The target is a response regulatory domain-containing protein from Alphaproteobacteria: MLHRDRVLIVDDEFIIAQTLCVYVEDLGLTVCGTAASADEAVALAVDQRPFIVLMDMRLQGDRDGVDASQEIHERVGSKVVFITGSREPATLARIEGDHPSAVLFKPISEGQLVAVIRRLLEEDPGA

The starting design is a minibinder of 84 residues: QELEEEEEEEEDEEAEEKFITYMEQFMQLVEKLMEKAIRNKGPNPEEIIERIKKLMIEFIEMLIEFLYEFEEKKKKRRRRRKRR

Folding the sequences together gives this model.
């Protein structure tokens, strides 16, 4: 059972993570946690069962955002939105192979994030 | 020699731009949190103050790291030029 009001934020840059927290809270949603590594992200996703995960590609440790997202798809089924600073073709191809719900590029405006989150909530109203 | 100097200048400019962007993001976030505290929107004021404290600590740490790295690059460049 996924919690429609819960959003997990995965970004190893503290200021970006906190900015995303404010954007999510302004929507009336709950940030169920923040993670800076793939292992942390997966653990929080399994425990908190968020409807949406905001996922950075570069994380602390050996595993990246796609590694984390693949495990979250398999174990939880959350909607994953990638937020990346990279436009490198190899990075984008790796992200697209994960079949995320959306891909946004840094710097992220509040309006861009709000639009994506509202779209995902509308597309799956029965969760 | 001239290419090496251009690469060093380009790297310095990129590092400065990244730090300026980081600083702008920090200032915008603090401003938004202060607005919430003043207008009584969102979490209670005590929670917002604690979040601002954490942000200030993080910013100061990043600022100190930036300044140390900048000074270390200057020392290495002066040492290389003196050896020649």
């Amino acid at each position: 059972m996924l919690h429609r009001d819960r959003v997990l934020i995965v970004d190893d840059e503290f200021i970006i993570a906190q900015t995303l927290c404010v954007y999510v809270e302004d929507l009336g949603l709950t940030v169920c946690g923040t993670a800076a590594s793939a292992d942390e992200a997966v653990a929080l996703a399994v425990d908190q069962r968020p409807f949406i995960v905001l996922m950075d590609m570069r994380l602390q440790g050996d595993r990246d955002g796609v590694d984390a997202s693949q495990e979250i798809h398999e174990r939880v089924g959350s909607k994953v939105v990638f937020i990346t600073g990279s436009r490198e073709p190899a990075t984008l191809a790796r992200i697209e192979g994960d079949h995320p719900s959306a891909v946004l590029f840094k710097p992220i405006s509040e309006g861009q994030l709000v639009a994506v989150i509202r779209r995902l909530l509308e597309e799956d109203p029965g969760a | 020699q001239e290419l090496e100097e251009e690469e060093e200048e380009e790297e310095d400019e990129e590092a400065e731009e990244k730090f300026i962007t980081y600083m702008e993001q920090f200032m915008q976030l603090v401003e938004k949190l202060m607005e919430k505290a003043i207008r009584n929107k969102g979490p209670n004021p005590e929670e917002i103050i604690e979040r601002i404290k954490k942000l200030m600590i993080e910013f100061i740490e990043m600022l100190i790291e930036f300044l140390y790295e900048f000074e270390e690059k200057k020392k290495k460049r002066r040492r290389r030029r003196k050896r020649r």

The binder's two helices sit against a target helix that presents hydrophobic F14, I15 and V22, polar Q18 and T19, and acidic E25 and D26, with the target's E110 nearby. All structures and effects on binding described here come from computation rather than measurement.

Problem: What does R83A, at the far end of binder helix 2, do?

Solution: The score is essentially unchanged. Neither side chain makes steady contact with the target, and the starting design remains the running best.

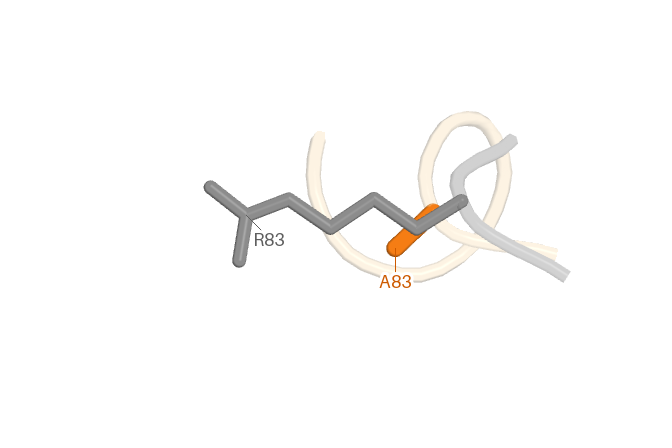
R83A, with the old side chain in gray and the new one in orange; target residues, blue in these close-ups, are too distant to appear. Dashes in these pictures mark polar contacts in a single prediction; the text goes by what most predictions agree on, which may be fewer bonds.

Problem: How does R51T, early in helix 2, fare?

Solution: It is inferior by the score, so arginine stays. The binder's R51 forms a salt bridge with the target's E25, while the threonine variant has no reliably predicted pose. Losing that bridge may matter at this stage.

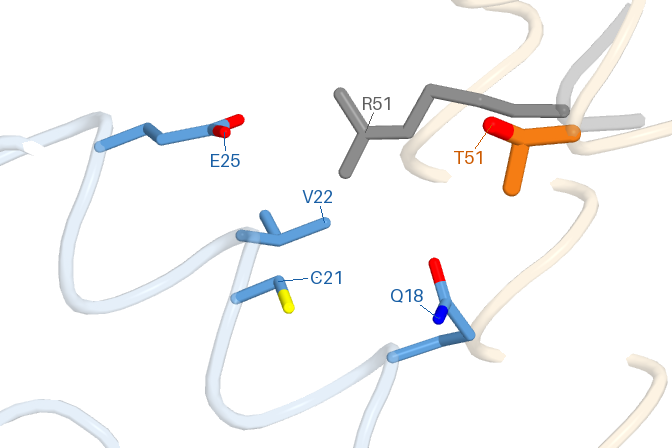
R51T beside target residues Q18, C21, V22 and E25.

Problem: What about L55V, one turn further along?

Solution: By the model, this variant is more likely to bind, and it becomes the running best. Leucine packs against the target's F14 and Q18, whereas valine only grazes them and I15. The binder's L29 also trades contact with target V22 for I15, so the smaller side chain may let the helices settle differently.

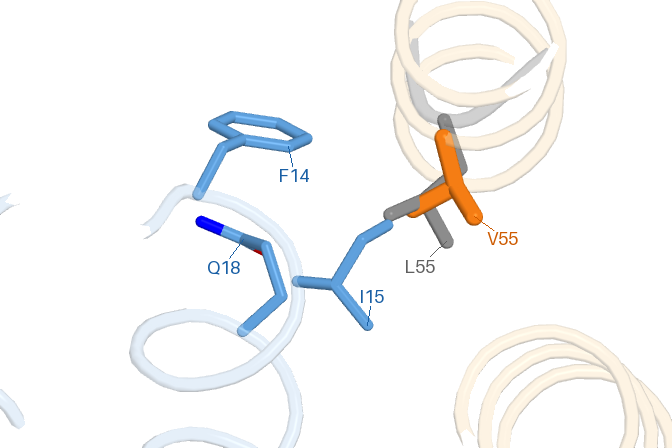
L55V with target residues F14, I15 and Q18.

Problem: What follows from M62N in helix 2?

Solution: The variant is superior by the score and is carried forward. Neither residue touches the target steadily, so the contacts leave the gain unexplained.

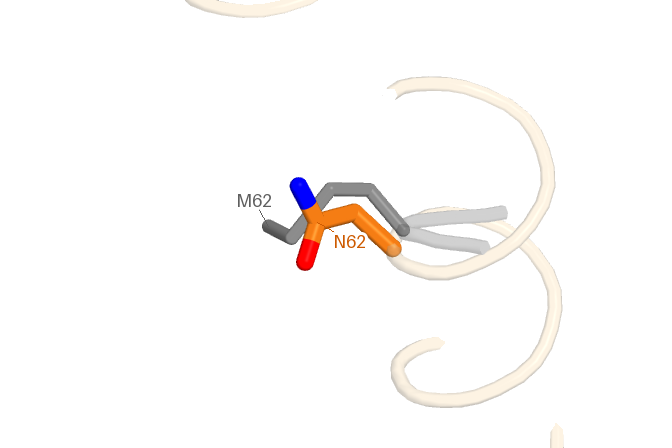
M62N, with no target residue near enough to draw.

Problem: What happens with Q28M/R51D, one mutation in each helix?

Solution: The pair is more likely to bind, by the model, and both mutations are kept. The binder's Q28 has no steady partner, but methionine lies against the target's loop residues P107 and S109. Binder T21 gains contacts with that loop too, while a few contacts elsewhere disappear. D51 gives up the salt bridge and merely brushes target Q18, so the bridge is dispensable here. New loop packing may compensate, though neither mutation is tested alone.

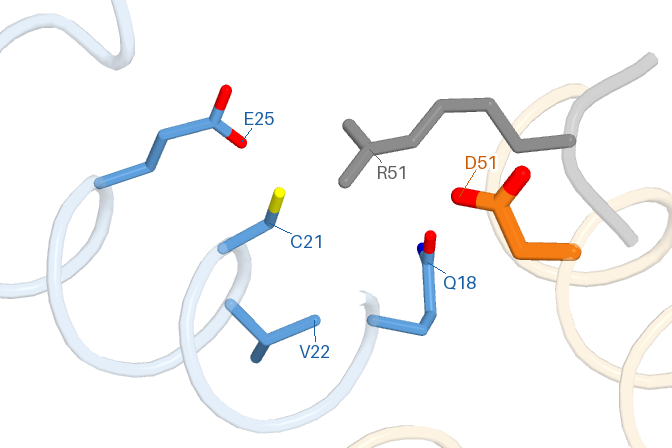
R51D near target residues Q18, C21, V22 and E25.

Problem: How does E24D/Q25E/E58P, spanning both helices, compare?

Solution: It is far inferior by the score and is dropped. The model finds no convincing pose. In the running best, binder E24 rests on target P107, and binder E58 on F14 and I15. The binder's Q25 nestles among target I15, I16, T19, P107 and I108, hydrogen bonding to the I108 backbone. Glutamate lacks glutamine's amide donor and proline tends to break helices, so either could contribute.

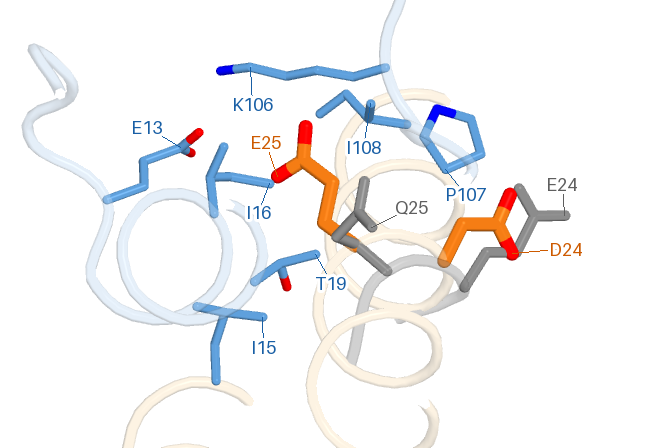
Q25E and E24D laid onto the earlier design's pose, with target residues including I15, I16, T19, P107 and I108.

Problem: What comes of E17H/K32Y/K54F, again across both helices?

Solution: This variant is superior by the score and takes over as the running best. The binder's K32 forms salt bridges with target D26 and E110. Tyrosine instead packs against both, along with V22 and Y23, and hydrogen bonds to D26. Binder F54 presses on target F14, which lysine only skims, and binder Y22 gains a hydrogen bond to the target's I15 backbone. Position 17 has no steady contact either way. Aromatic packing plausibly helps, but the credit cannot be divided.

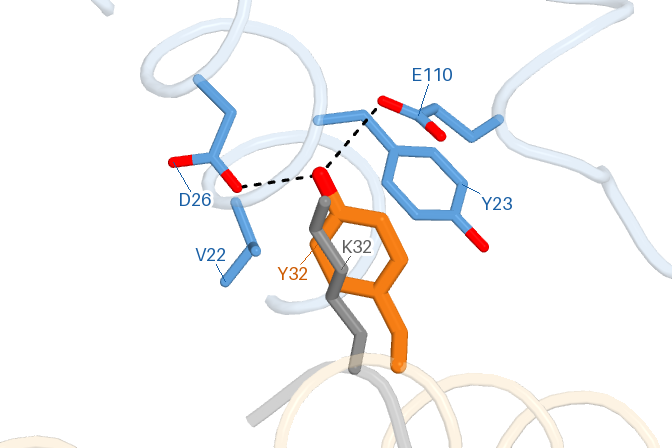
K32Y among target residues V22, Y23, D26 and E110.

Problem: What is the effect of Y32L in helix 1?

Solution: The model makes it much less likely to bind, and tyrosine stays. Leucine still reaches the target's V22 and Y23 but loses D26 and E110, including the hydrogen bond. The binder's Y22 loses its hydrogen bond as well, and its L29 and F54 lose packing. This single mutation suggests that a patch with both greasy and acidic parts suits a ring with a polar tip.

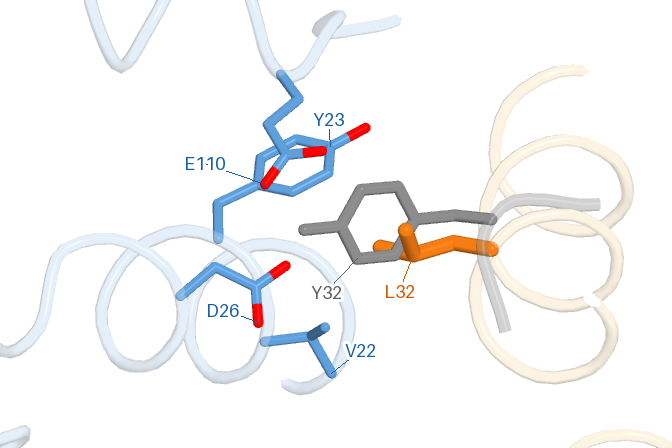
Y32L with target residues V22, Y23, D26 and E110.

Problem: And F26V/Y32W, both in helix 1?

Solution: By the score, this pair is far inferior and is discarded. Tryptophan covers the same target residues as tyrosine, but its hydrogen bond goes to E110 instead of D26. Binder V26 still touches target I15, as phenylalanine does, and binder V55 and E58 now join it. However, binder Y22 loses target E13, I16 and the I15 backbone bond. Either size change might disturb the fit of helix 1.

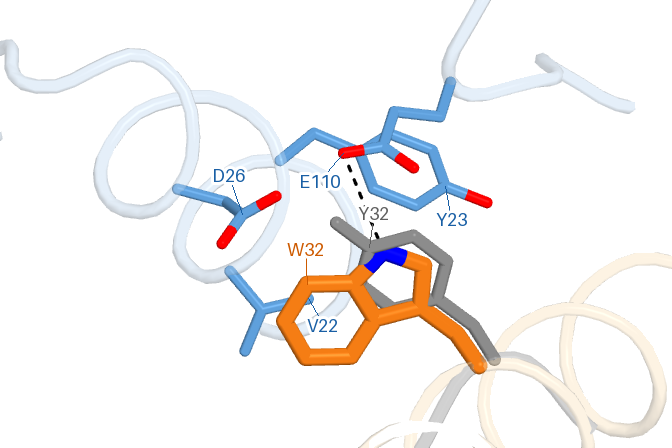
Y32W against target residues V22, Y23, D26 and E110.

Problem: What does E24I in helix 1 change?

Solution: The variant is about level by the score and is not kept. Both side chains lie against the target's P107, suggesting that this contact needs no charge. The binder's F59 loses contact with target I15 at no evident net cost.

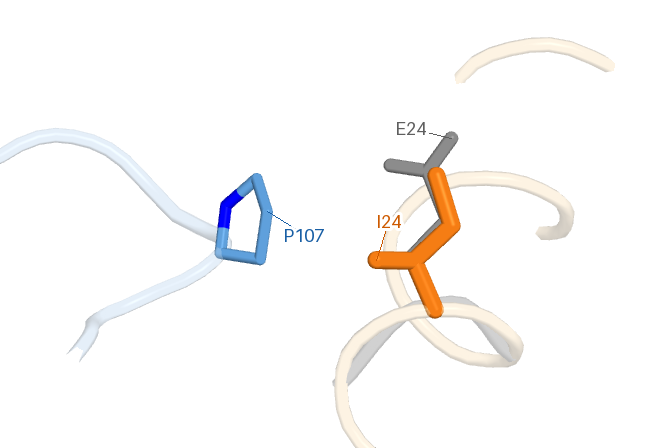
E24I next to the target's P107.

Problem: What about the charge reversal E10K, early in helix 1?

Solution: By the model, it is about as likely to bind. Neither residue engages the target steadily, and the running best stands.

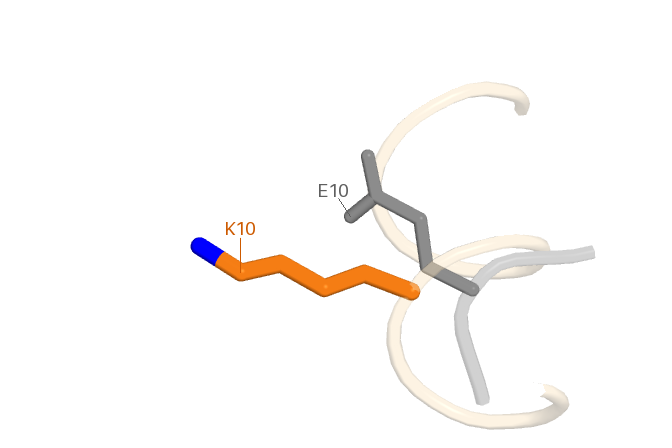
E10K, with no target residue within drawing range.

Problem: Where does Q25I/Y32I/N62W, across both helices, land?

Solution: It is much less likely to bind, by the model, and is set aside. No dependable pose emerges. The isoleucine side chains can make neither the bond from binder Q25 to the target's I108 backbone nor that from binder Y32 to target D26. Tryptophan also adds bulk where binder N62 just brushes target I15. Any of these could be responsible.

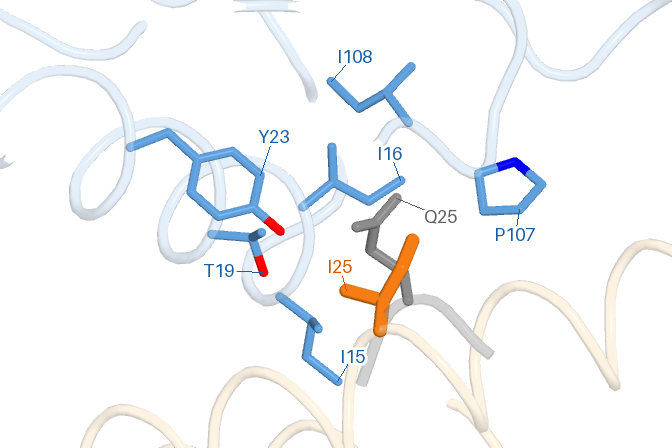
Q25I amid target residues I15, I16, T19, Y23, P107 and I108.

Problem: How does K18R/D51R, one mutation per helix, perform?

Solution: The score hardly moves, and neither mutation is adopted. The binder's K18 sits near the target's positive R58, and arginine adds packing there while keeping the like charge. Binder D51 has no steady partner by now, whereas R51 touches target V22 and regains the E25 salt bridge. The effects may cancel, or both may be small.

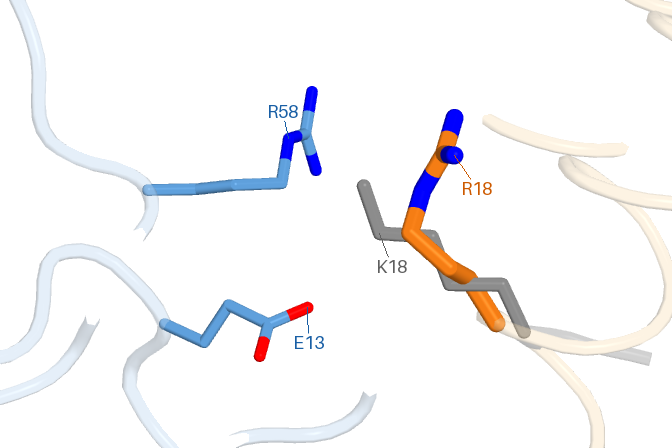
K18R near target residues E13 and R58.

Problem: What happens when E10K is paired with a helix 2 mutation, in E10K/Y68E?

Solution: The pair is comparable by the score, leaving the running best in place. Neither position holds a steady target contact before or after.

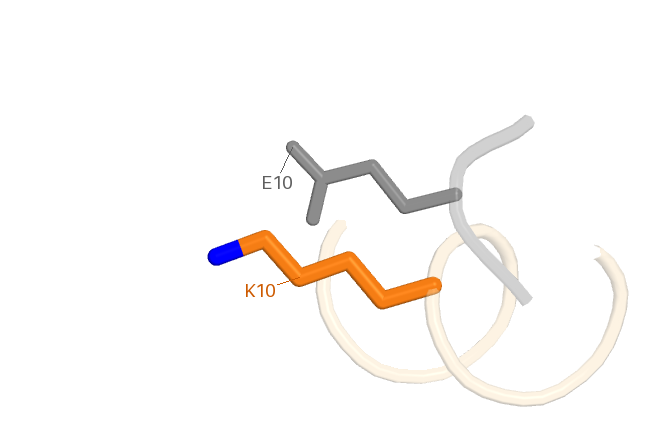
E10K, with no target residue close enough to show.

Problem: What does D51R/E58G, both in helix 2, bring?

Solution: The model rates it more likely to bind, and it is the new running best. Unlike the unengaged aspartate, binder R51 forms a salt bridge with target E25 and a hydrogen bond to Q18. Binder E58 packs against target F14, which glycine scarcely touches. The binder's F54 and V55 now reach target Q18, while its E24 leaves P107. Removing a side chain may help helix 2 settle, but glycine is never tested alone.

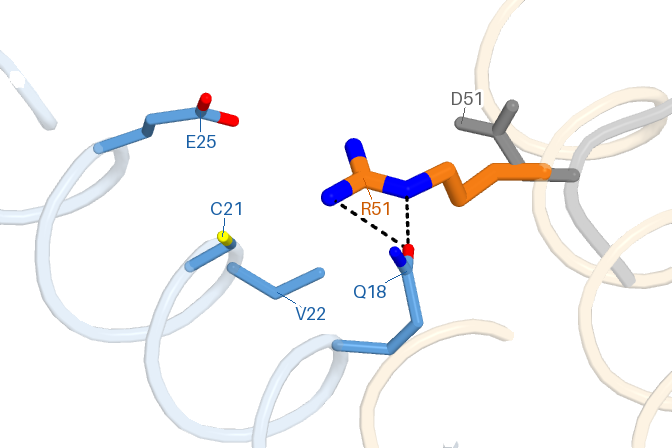
D51R with target residues Q18, C21, V22 and E25.

Problem: How does Q25M/L33I in helix 1 turn out?

Solution: It is far inferior by the score and is not retained. Of the binder Q25's partners, methionine keeps only target I16, losing the I108 backbone bond. Binder I33 barely reaches target V22, which leucine packs against. Binder T21 also leaves target K106, and new contacts from the binder's Y32 and R51 do not make up the difference. Losing the glutamine is a likely cause, though it is not isolated.

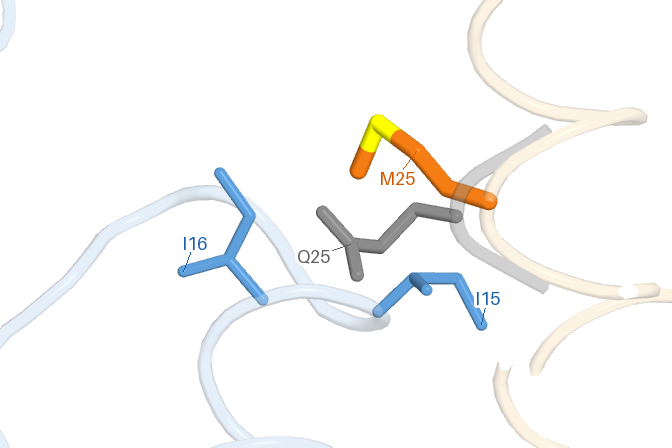
Q25M with target residues I15 and I16, the old binder laid onto the new pose.

The overall best carries E17H/Q28M/K32Y/K54F/L55V/E58G/M62N, with R51 restored. It is far superior to the start by the score, and its interface is predicted with confidence: QELEEEEEEEEDEEAEHKFITYMEQFMMLVEYLMEKAIRNKGPNPEEIIERIKFVMIGFIENLIEFLYEFEEKKKKRRRRRKRR

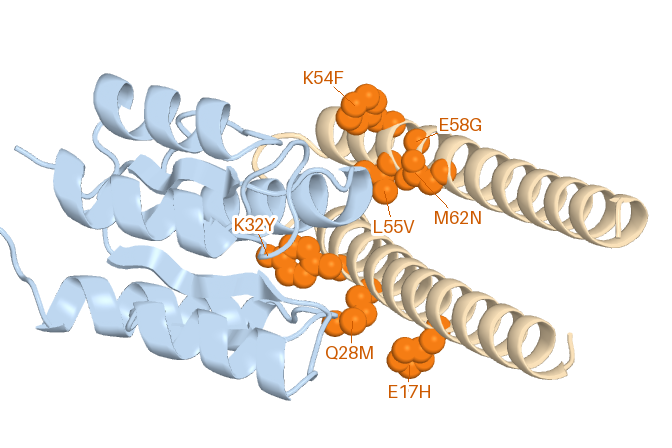
The final complex, with the target in pale blue, the binder in pale orange and side chains that differ from the start as orange spheres.

For this target, the predictions favor a helix 1 with two residues that both pack and hydrogen bond: glutamine at 25, reaching the target's I108 backbone, and tyrosine at 32, spanning target V22, Y23, D26 and E110. Around them, binder Y22 and F26 cover target I15, binder M28 meets the P107 loop, and binder L29 and L33 rest on target V22, with binder K36 pairing with D26.

On helix 2, they favor phenylalanine at 54 against target F14 and the smaller valine at 55. Arginine at 51, facing target E25 and Q18, and glycine at 58 are favored as a pair, while asparagine at 62 helps for unclear reasons.

The changes to avoid are leucine at 32, threonine at 51 in the starting design, and probably proline at 58. Every variant replacing binder Q25 or Y32 fares far worse, although most carry other mutations too. The changes tried at binder positions 10, 68 and 83, which make no steady target contact, offer no predicted benefit.